Engineer: The target is ATP synthase subunit delta from Flavobacterium, possibly one domain of it: MSGTRATIRYAKAFLDLAISAGNEPEVYKDMALISSTINSNEELSSFIQNPTISVSLKQSALTEVFASATGLTKSLFRLLFENKRFEILADIVSQYVLMSDENNGFQVVTVTTAIAMDAVLEAKVSDKIKEFSDKKITIVNTIDPAIIGGFILRIGDKEYNASVANRLQVLKRELSN

The starting minibinder is: MSKSSDARLIAAQISIASEVLRGSPEDARKELERLKPKLSPEEYKRAQRVLRIFAKAKKEAQQ

Here is the predicted structure of the unmutated complex.
């Protein structure tokens, strides 16, 4: 479903609130899970759309299934309950995920190596990246023989320099007193 | 705490909901008992609540 003005307004408001509250990754996981759950189960989708089912039961069902969801996500269910608009829930959560993906993008990690990475180095780099970021990762490998060996990671404005060149520079400083 | 436990519970709850909506509350109870060894006692109680909620909803939809 493409976004309507209403679904776009709800999704934008909740994205802004999640960013402001500092828990946007957790809210994103909620929205993605709700979206995939509804879209993969026709019976649940029909249940949500069925006007003969009370909004109270729809709220109870969603709150029970997604009981681990963040407070902000549960506030969305309450808002749709109050406005009697559960039929747009799937569109709202899908739109939220799209807006969040566009706003944040995948995390781009630049990896500088002296030669092309093999599978062993890729695994080691991947494990190290997990220490800095939980996001989905796009790796851009840059080859710079000047680092001699090892690797340099750049994630946003953070850098982790595990190169041989860096280690030699540190040794030079230690030996110069 | 356990994210794999949450995913397992949601899958069980959706299976139960689908059984109620497509079949009957009795079919859903049979499915719930089949799933019981894979669920903790608390997860089982929560799946039972899903069964009750969706059974009530199906009754409303048939009115």
């Amino acid at each position: 479903m493409s976004g309507t003005r209403a679904t776009i307004r709800y999704a934008k408001a909740f994205l802004d609130l999640a960013i402001s509250a500092g828990n946007e990754p957790e809210v994103y996981k909620d929205m993605a899970l709700i979206s995939s759950t509804i879209n993969s189960n026709e019976e649940l989708s029909s249940f949500i759309q069925n006007p003969t089912i009370s909004v109270s039961l729809k709220q109870s069902a969603l709150t029970e299934v997604f009981a681990s969801a963040t407070g902000l996500t549960k506030s969305l269910f309450r808002l749709l309950f109050e406005n009697k608009r559960f039929e747009i829930l799937a569109d709202i959560v899908s739109q939220y995920v799209l807006m969040s993906d566009e706003n944040n993008g995948f995390q781009v990690v630049t990896v500088t190596t002296a030669i092309a990475m093999d599978a062993v180095l890729e695994a080691k780099v991947s494990d190290k990246i997990k220490e800095f970021s939980d996001k989905k990762i796009t790796i851009v490998n840059t080859i710079d023989p000047a680092i001699i060996g090892g690797f340099i990671l750049r994630i946003g404005d953070k850098e982790y320099n595990a190169s041989v060149a860096n280690r030699l520079q540190v040794l030079k400083r230690e030996l110069s007193n | 705490m356990s994210k794999s436990s949450d995913a397992r519970l949601i899958a069980a709850q959706i299976s139960i909901a689908s059984e109620v909506l497509r079949g009957s509350p009795e079919d859903a109870r049979k499915e719930l008992e089949r799933l019981k060894p894979k669920l903790s006692p608390e997860e089982y109680k929560r799946a039972q609540r899903v069964l009750r909620i969706f059974a009530k909803a199906k009754k409303e939809a048939q009115q």

Analyst: All structures and binding effects here are computed predictions, not measurements.

Engineer: The first design changes the binder's helix 1: S to H at position 18 and R to N at position 22. Does predicted binding go up, go down or stay flat?

Analyst: Down, sharply. S18 hydrogen-bonded to target N41, and R22 formed a salt bridge with target E43, which neutral asparagine cannot do. The variant has no reliable pose, so its contacts are unknown. The start remains the running best.

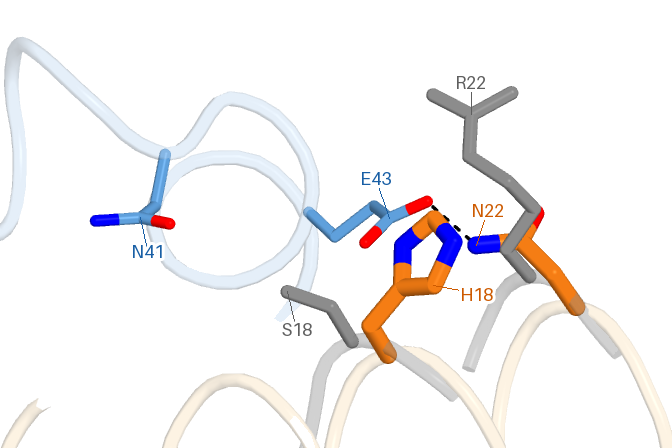
S to H at position 18 and R to N at position 22 near target N41 and E43, with old side chains gray, new ones orange and target residues blue. Dashes in these pictures mark polar contacts in a single prediction; the text follows the consensus of the predictions, so the two can differ.

Engineer: Would E to Q at both positions 43 and 60, in helix 3, tighten or loosen the modelled grip?

Analyst: Tighten it, and both changes carry forward. Binder position 43 makes no lasting contact either way. Q60 keeps glutamate's contacts with target L57 and the backbone of target S54, and adds another hydrogen bond to S54, although binder L21 loses target F47. An amide can both donate and accept hydrogen bonds, which may suit this loop.

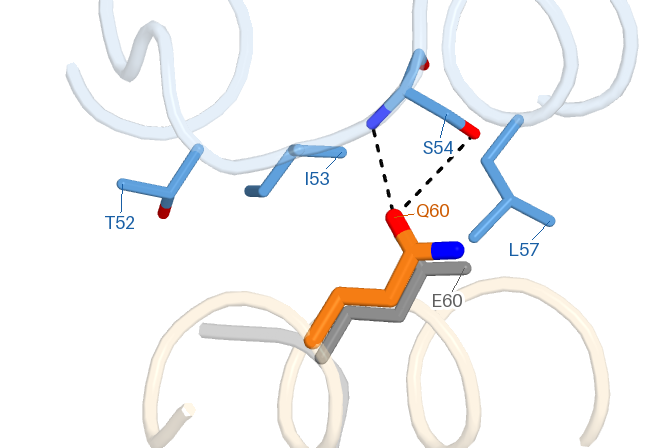
E to Q at position 60, beside target I53, S54 and L57.

Engineer: After I to Q at position 14 and L to H at position 21, in helix 1, does predicted binding fall or rise?

Analyst: It falls a long way, with no dependable placement on the target. I14 rested against target T37 and N41, and L21 against target E43. More polar replacements plausibly spoil that packing.

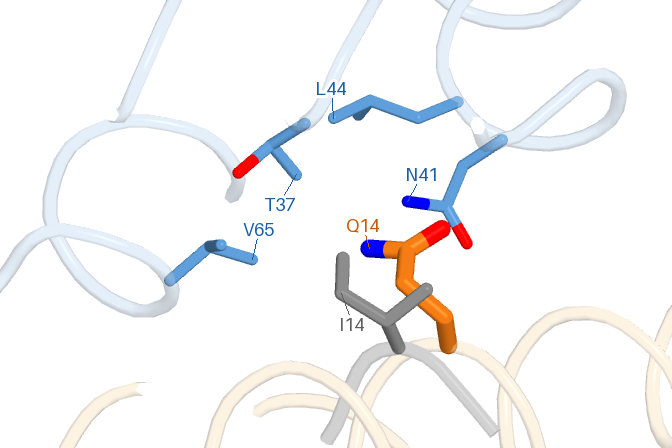
I to Q at position 14, near target T37, N41 and L44.

Engineer: How would D to G at position 6 and A to F at position 57 alter the interaction?

Analyst: They are predicted to weaken it greatly, leaving the pose uncertain. D6, in helix 1, only grazed target S68, while A57, in helix 3, sat against target F47 and I53. A ring may not fit there, but glycine could also destabilize helix 1.

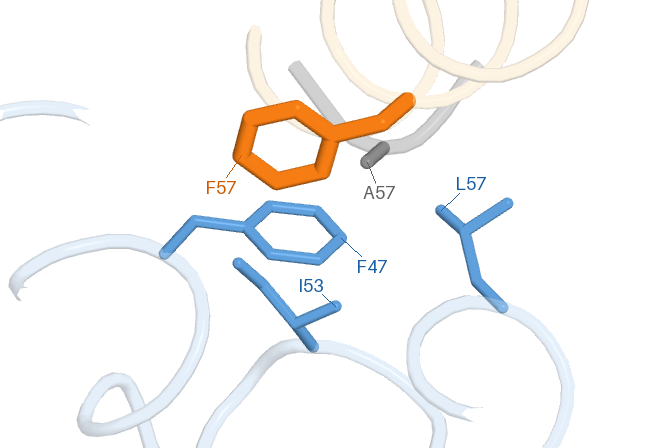
A to F at position 57, near target F47, I53 and L57.

Engineer: Take I to M at position 53 and A to V at position 57. Is the expected effect on affinity positive, negative or null?

Analyst: Strongly negative, again without a trustworthy pose. Binder I53 lay against target S60, A61 and E64, one helical turn from A57. Both replacements are hydrophobic, so shape may be the problem.

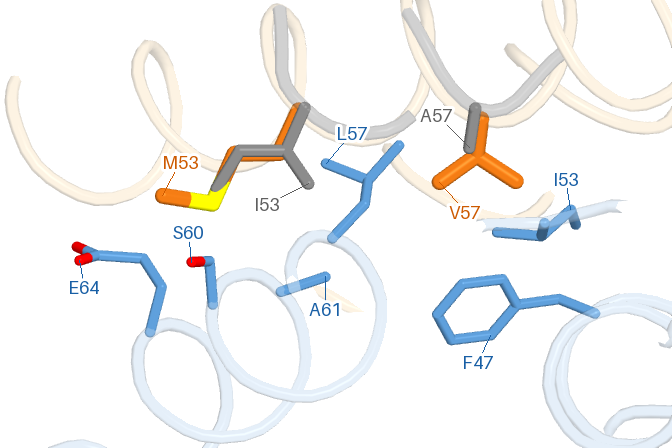
I to M at position 53 and A to V at position 57, near target F47, I53, A61 and E64.

Engineer: Up, down or flat for R to Y at position 46 with R to N at position 49?

Analyst: Far down in the prediction, and no clear binding arrangement emerges. Both helix 3 arginines formed salt bridges with target E64, and R46 also hydrogen-bonded to its backbone. Neutral replacements presumably leave that acid without partners.

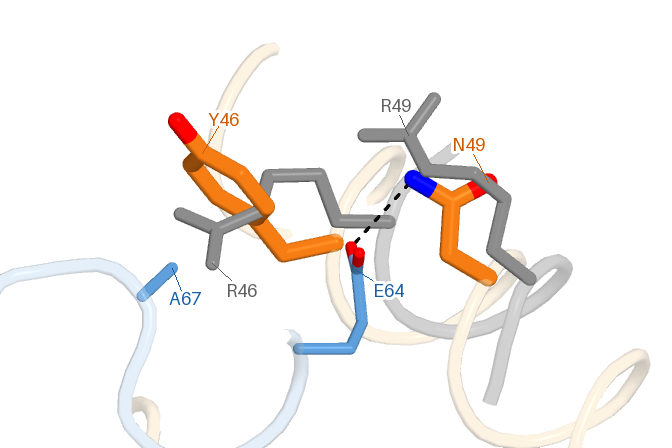
R to Y at position 46 and R to N at position 49, near target E64 and A67.

Engineer: Would D to E at position 6 and Q to K at position 13, in helix 1, tighten or loosen the hold?

Analyst: Tighten it, by prediction, making this the running best. The longer E6 settles against target S68. K13 keeps glutamine's contact with target V65 and adds a hydrogen bond to the backbone of target E64. Binder I10 gains target L33, and binder V50 and F54 gain V65, though R46 lets go of E64. Broader packing may outweigh that loss.

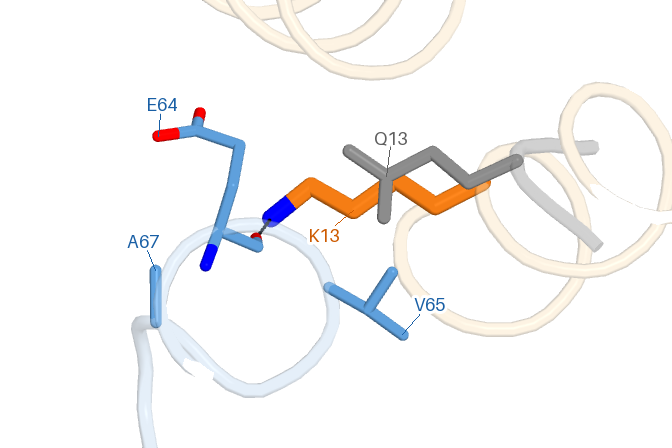
Q to K at position 13, beside target E64, V65 and A67.

Engineer: With K to L at position 3 and K to E at position 13, which way does predicted binding move?

Analyst: It drops steeply. Binder K3 only brushed target K29, and leucine finds no stable contact. E13 loses the backbone hydrogen bond and scarcely reaches target E64 or V65, while binder V50 and F54 also lose V65. Glutamate cannot donate that bond and probably repels E64.

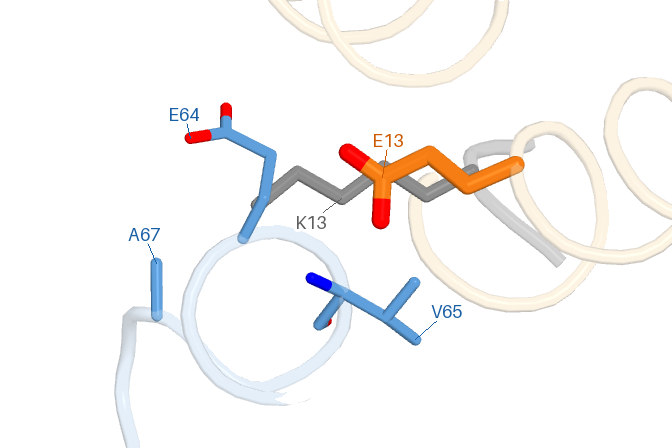
K to E at position 13, near target E64, V65 and A67.

Engineer: How would I to V at position 14 and S to K at position 18 affect the interaction?

Analyst: They are expected to strengthen it, and both join the running best. V14 touches target T37 just as isoleucine did. S18 had only marginal contact by now, whereas K18 hydrogen-bonds to target N41 and lies against N41 and E43. Lysine's reach and charge probably help, though the two changes aren't separated.

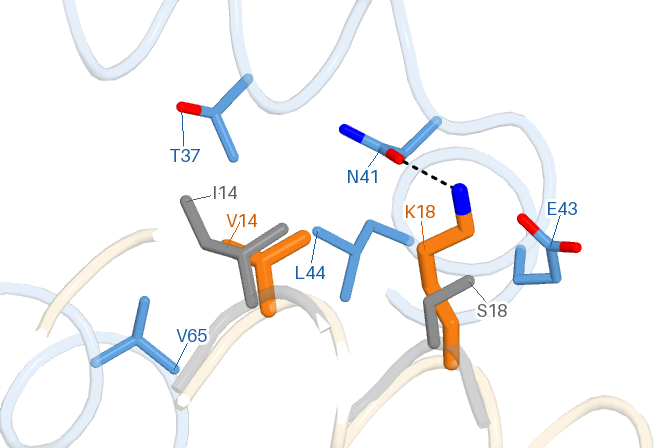
I to V at position 14 and S to K at position 18, beside target T37, N41 and E43.

Engineer: Is K to A at both positions 13 and 56 positive, negative or null for affinity?

Analyst: Negative, as modelled. A56, in helix 3, still touches target L57, and A13 still touches target V65, but the hydrogen bond to the backbone of target E64 disappears. That fits a preference for a long, positive donor at position 13.

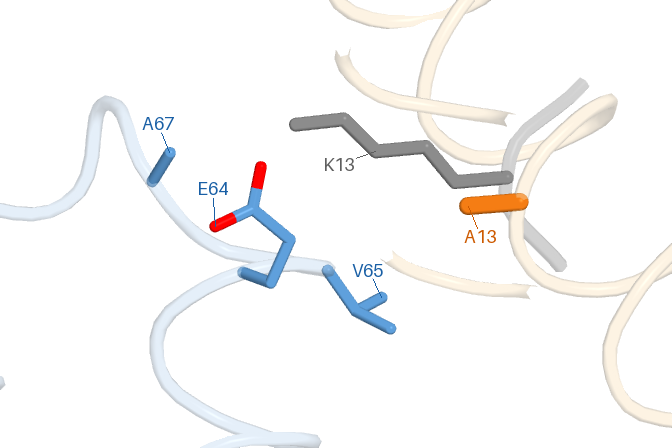
K to A at position 13, near target E64, V65 and A67.

Engineer: Up, down or flat for L to F at position 9, in helix 1, with E to R at position 33, in helix 2?

Analyst: About flat in the prediction, so the running best stands. Neither position holds a target contact before or after. Binder K13 gains a hydrogen bond to the backbone of target V65, while binder V50 loses its contact with V65.

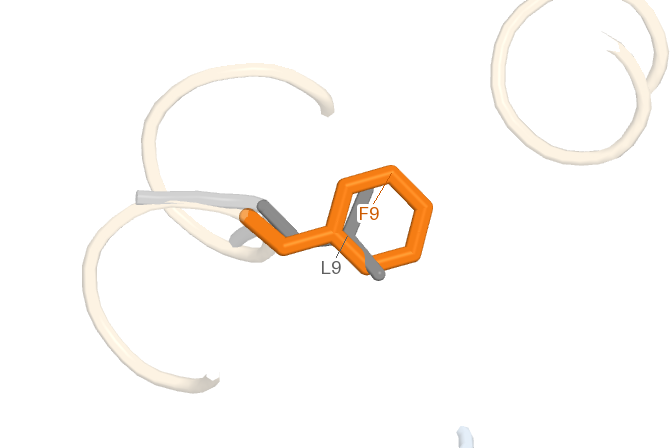
L to F at position 9, with no target residue close enough to draw.

Engineer: Would E to L at position 19, in helix 1, and K to R at position 36, in helix 2, tighten or loosen the grip?

Analyst: Likely neither, as computed, and they aren't kept. Old and new side chains alike make no sustained contact with the target.

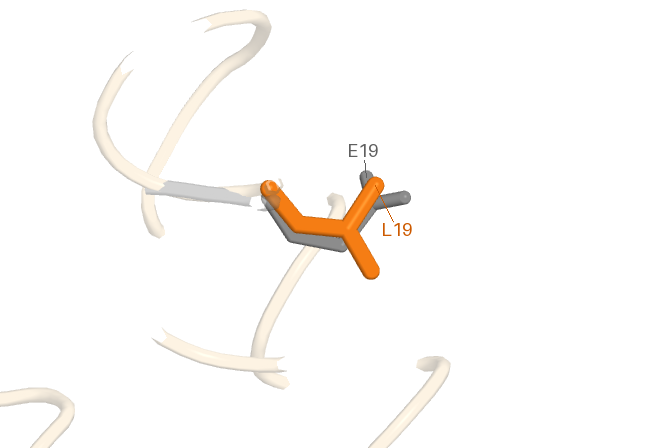
E to L at position 19, with no target residue within drawing range.

Engineer: After R to A at position 22 and V to L at position 50, does predicted binding fall or rise?

Analyst: It falls heavily. A22 still touches target E43 but cannot form the salt bridge. L50, in helix 3, keeps valine's contacts with target E64 and V65, yet neighbouring R49 stops packing against E64. Lost charge pairing and added bulk could both contribute.

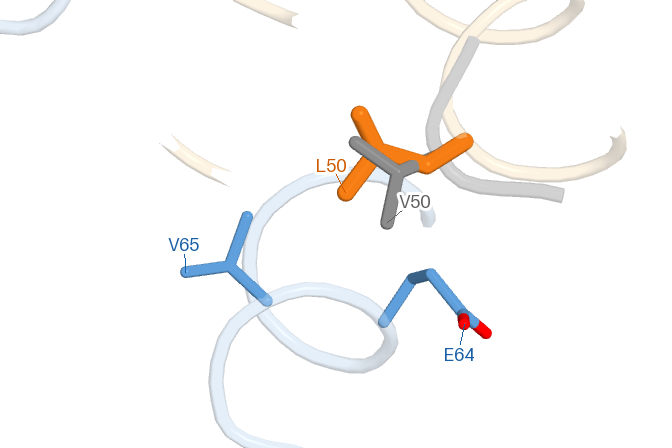
V to L at position 50, beside target E64 and V65.

Engineer: How would A to E at position 57 and Q to M at position 60 alter the interaction?

Analyst: They would weaken it considerably, according to the prediction. E57 keeps target F47 and I53 and reaches target L57, putting a charge among hydrophobic residues. M60 loses glutamine's hydrogen bonds to target S54 and its packing, and binder A61 loses target I53. Either change could be costly.

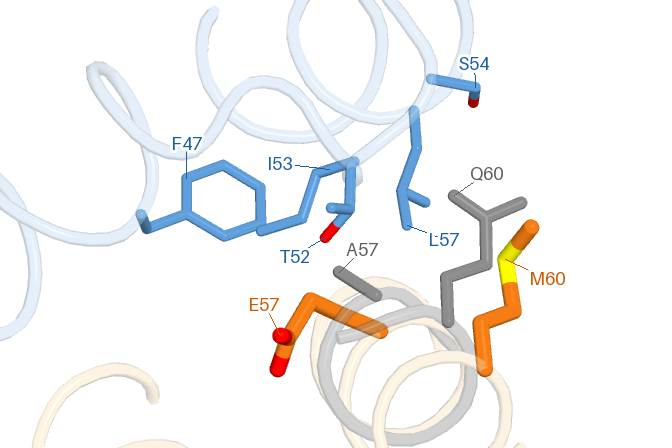
A to E at position 57 and Q to M at position 60, near target F47, I53, S54 and L57.

Engineer: Positive, negative or null for I to H at position 53 with F to M at position 54?

Analyst: The computed effect is very negative, with no credible pose. F54, in helix 3, packed against target L44, F47, A61 and V65. Methionine may cover that hydrophobic patch poorly, while histidine brings polarity where isoleucine met target A61.

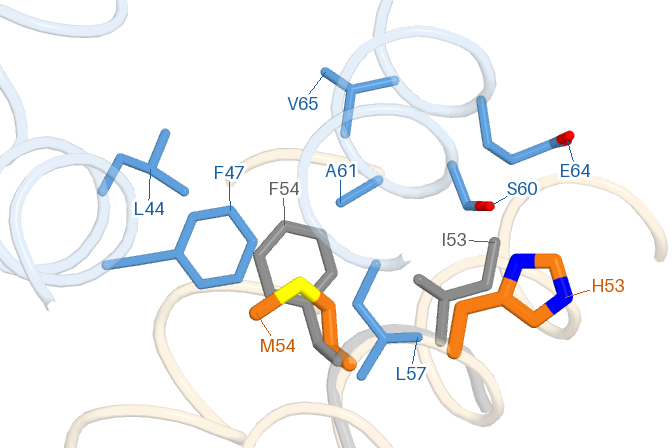
I to H at position 53 and F to M at position 54, laid onto the earlier design's pose near target L44, F47, A61 and V65.

Engineer: Up, down or flat for I to M at position 53 with A to H at position 61?

Analyst: Predicted binding is well down. M53 retains isoleucine's partners, while H61, late in helix 3, trades packing on target I53 for a hydrogen bond to target N50. In helix 1, K18 loses target N41 and R22 loses its salt bridge, suggesting that the binder shifts.

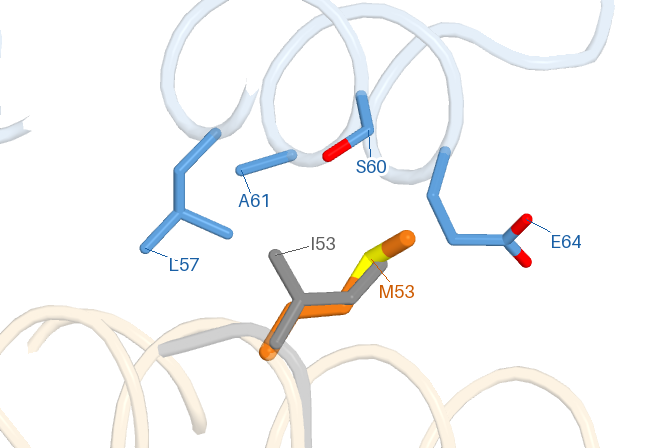
I to M at position 53, beside target S60, A61 and E64.

Engineer: Would L to K at position 21 and F to Y at position 54 tighten or loosen the modelled hold?

Analyst: Loosen it greatly, leaving the placement unresolved. In the running best, both residues press on target L44 and F47. A charge and a hydroxyl probably suit that greasy surface badly.

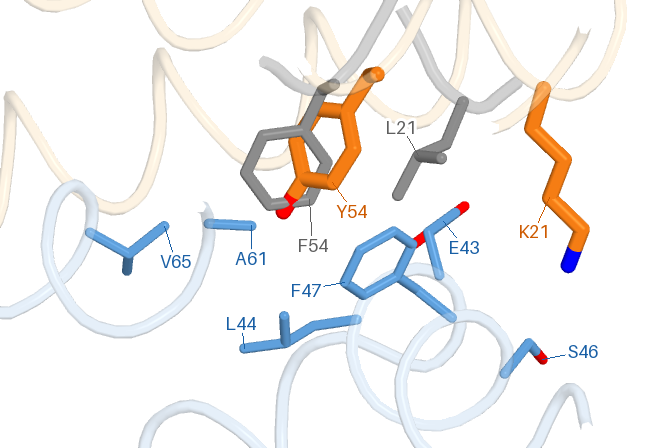
L to K at position 21 and F to Y at position 54, near target E43, L44, F47 and V65.

Engineer: With A to L at both positions 57 and 61, which way does predicted binding move?

Analyst: Steeply down. Both leucines keep the alanines' partners, target F47 and I53 for position 57 and target I53 for position 61, so local contacts don't explain it. Binder R22 loses its salt bridge with target E43, perhaps because the bulk displaces the binder.

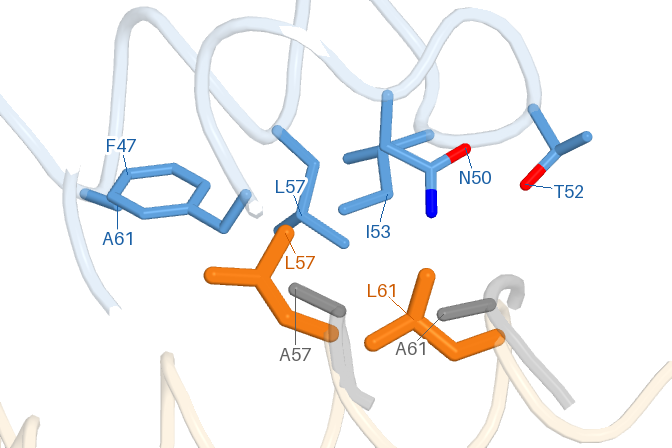
A to L at positions 57 and 61, near target F47, N50 and I53.

Engineer: Which design is best overall?

Analyst: The one carrying E6, K13, V14, K18, Q43 and Q60, with a confidently modelled interface and far better predicted binding than the start: MSKSSEARLIAAKVSIAKEVLRGSPEDARKELERLKPKLSPEQYKRAQRVLRIFAKAKKQAQQ

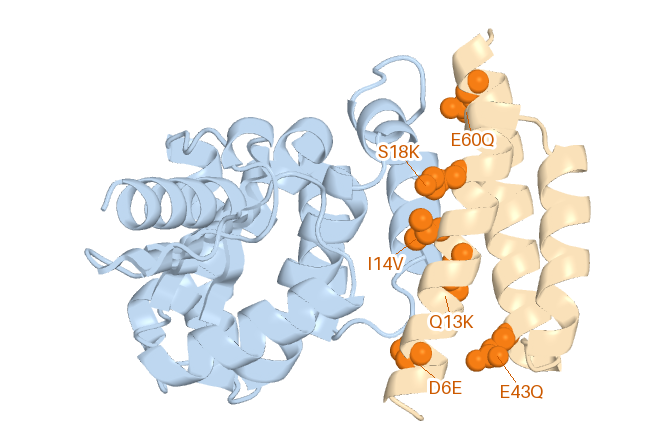
The final complex, with the target pale blue, the binder pale orange and side chains that differ from the start as orange spheres.

Engineer: What does this target want from a binder?

Analyst: Changes came in pairs, so individual roles are inferred. The predictions favor hydrophobic packing from binder helices 1 and 3: L21 and F54 on target L44 and F47, V14 on target T37, and V50 and I53 around target A61, E64 and V65. They favor small alanines at binder positions 57 and 61, against target I53.

Around that core, they favor positive side chains: binder K18 and R22 by target N41 and E43, and binder K13, R46 and R49 by target E64, where R46 pairs again in the final design. Binder Q60 supplies hydrogen bonds to target S54. They disfavor an acid at position 13, removing those arginines, polar groups in the core, and extra bulk at positions 57 and 61.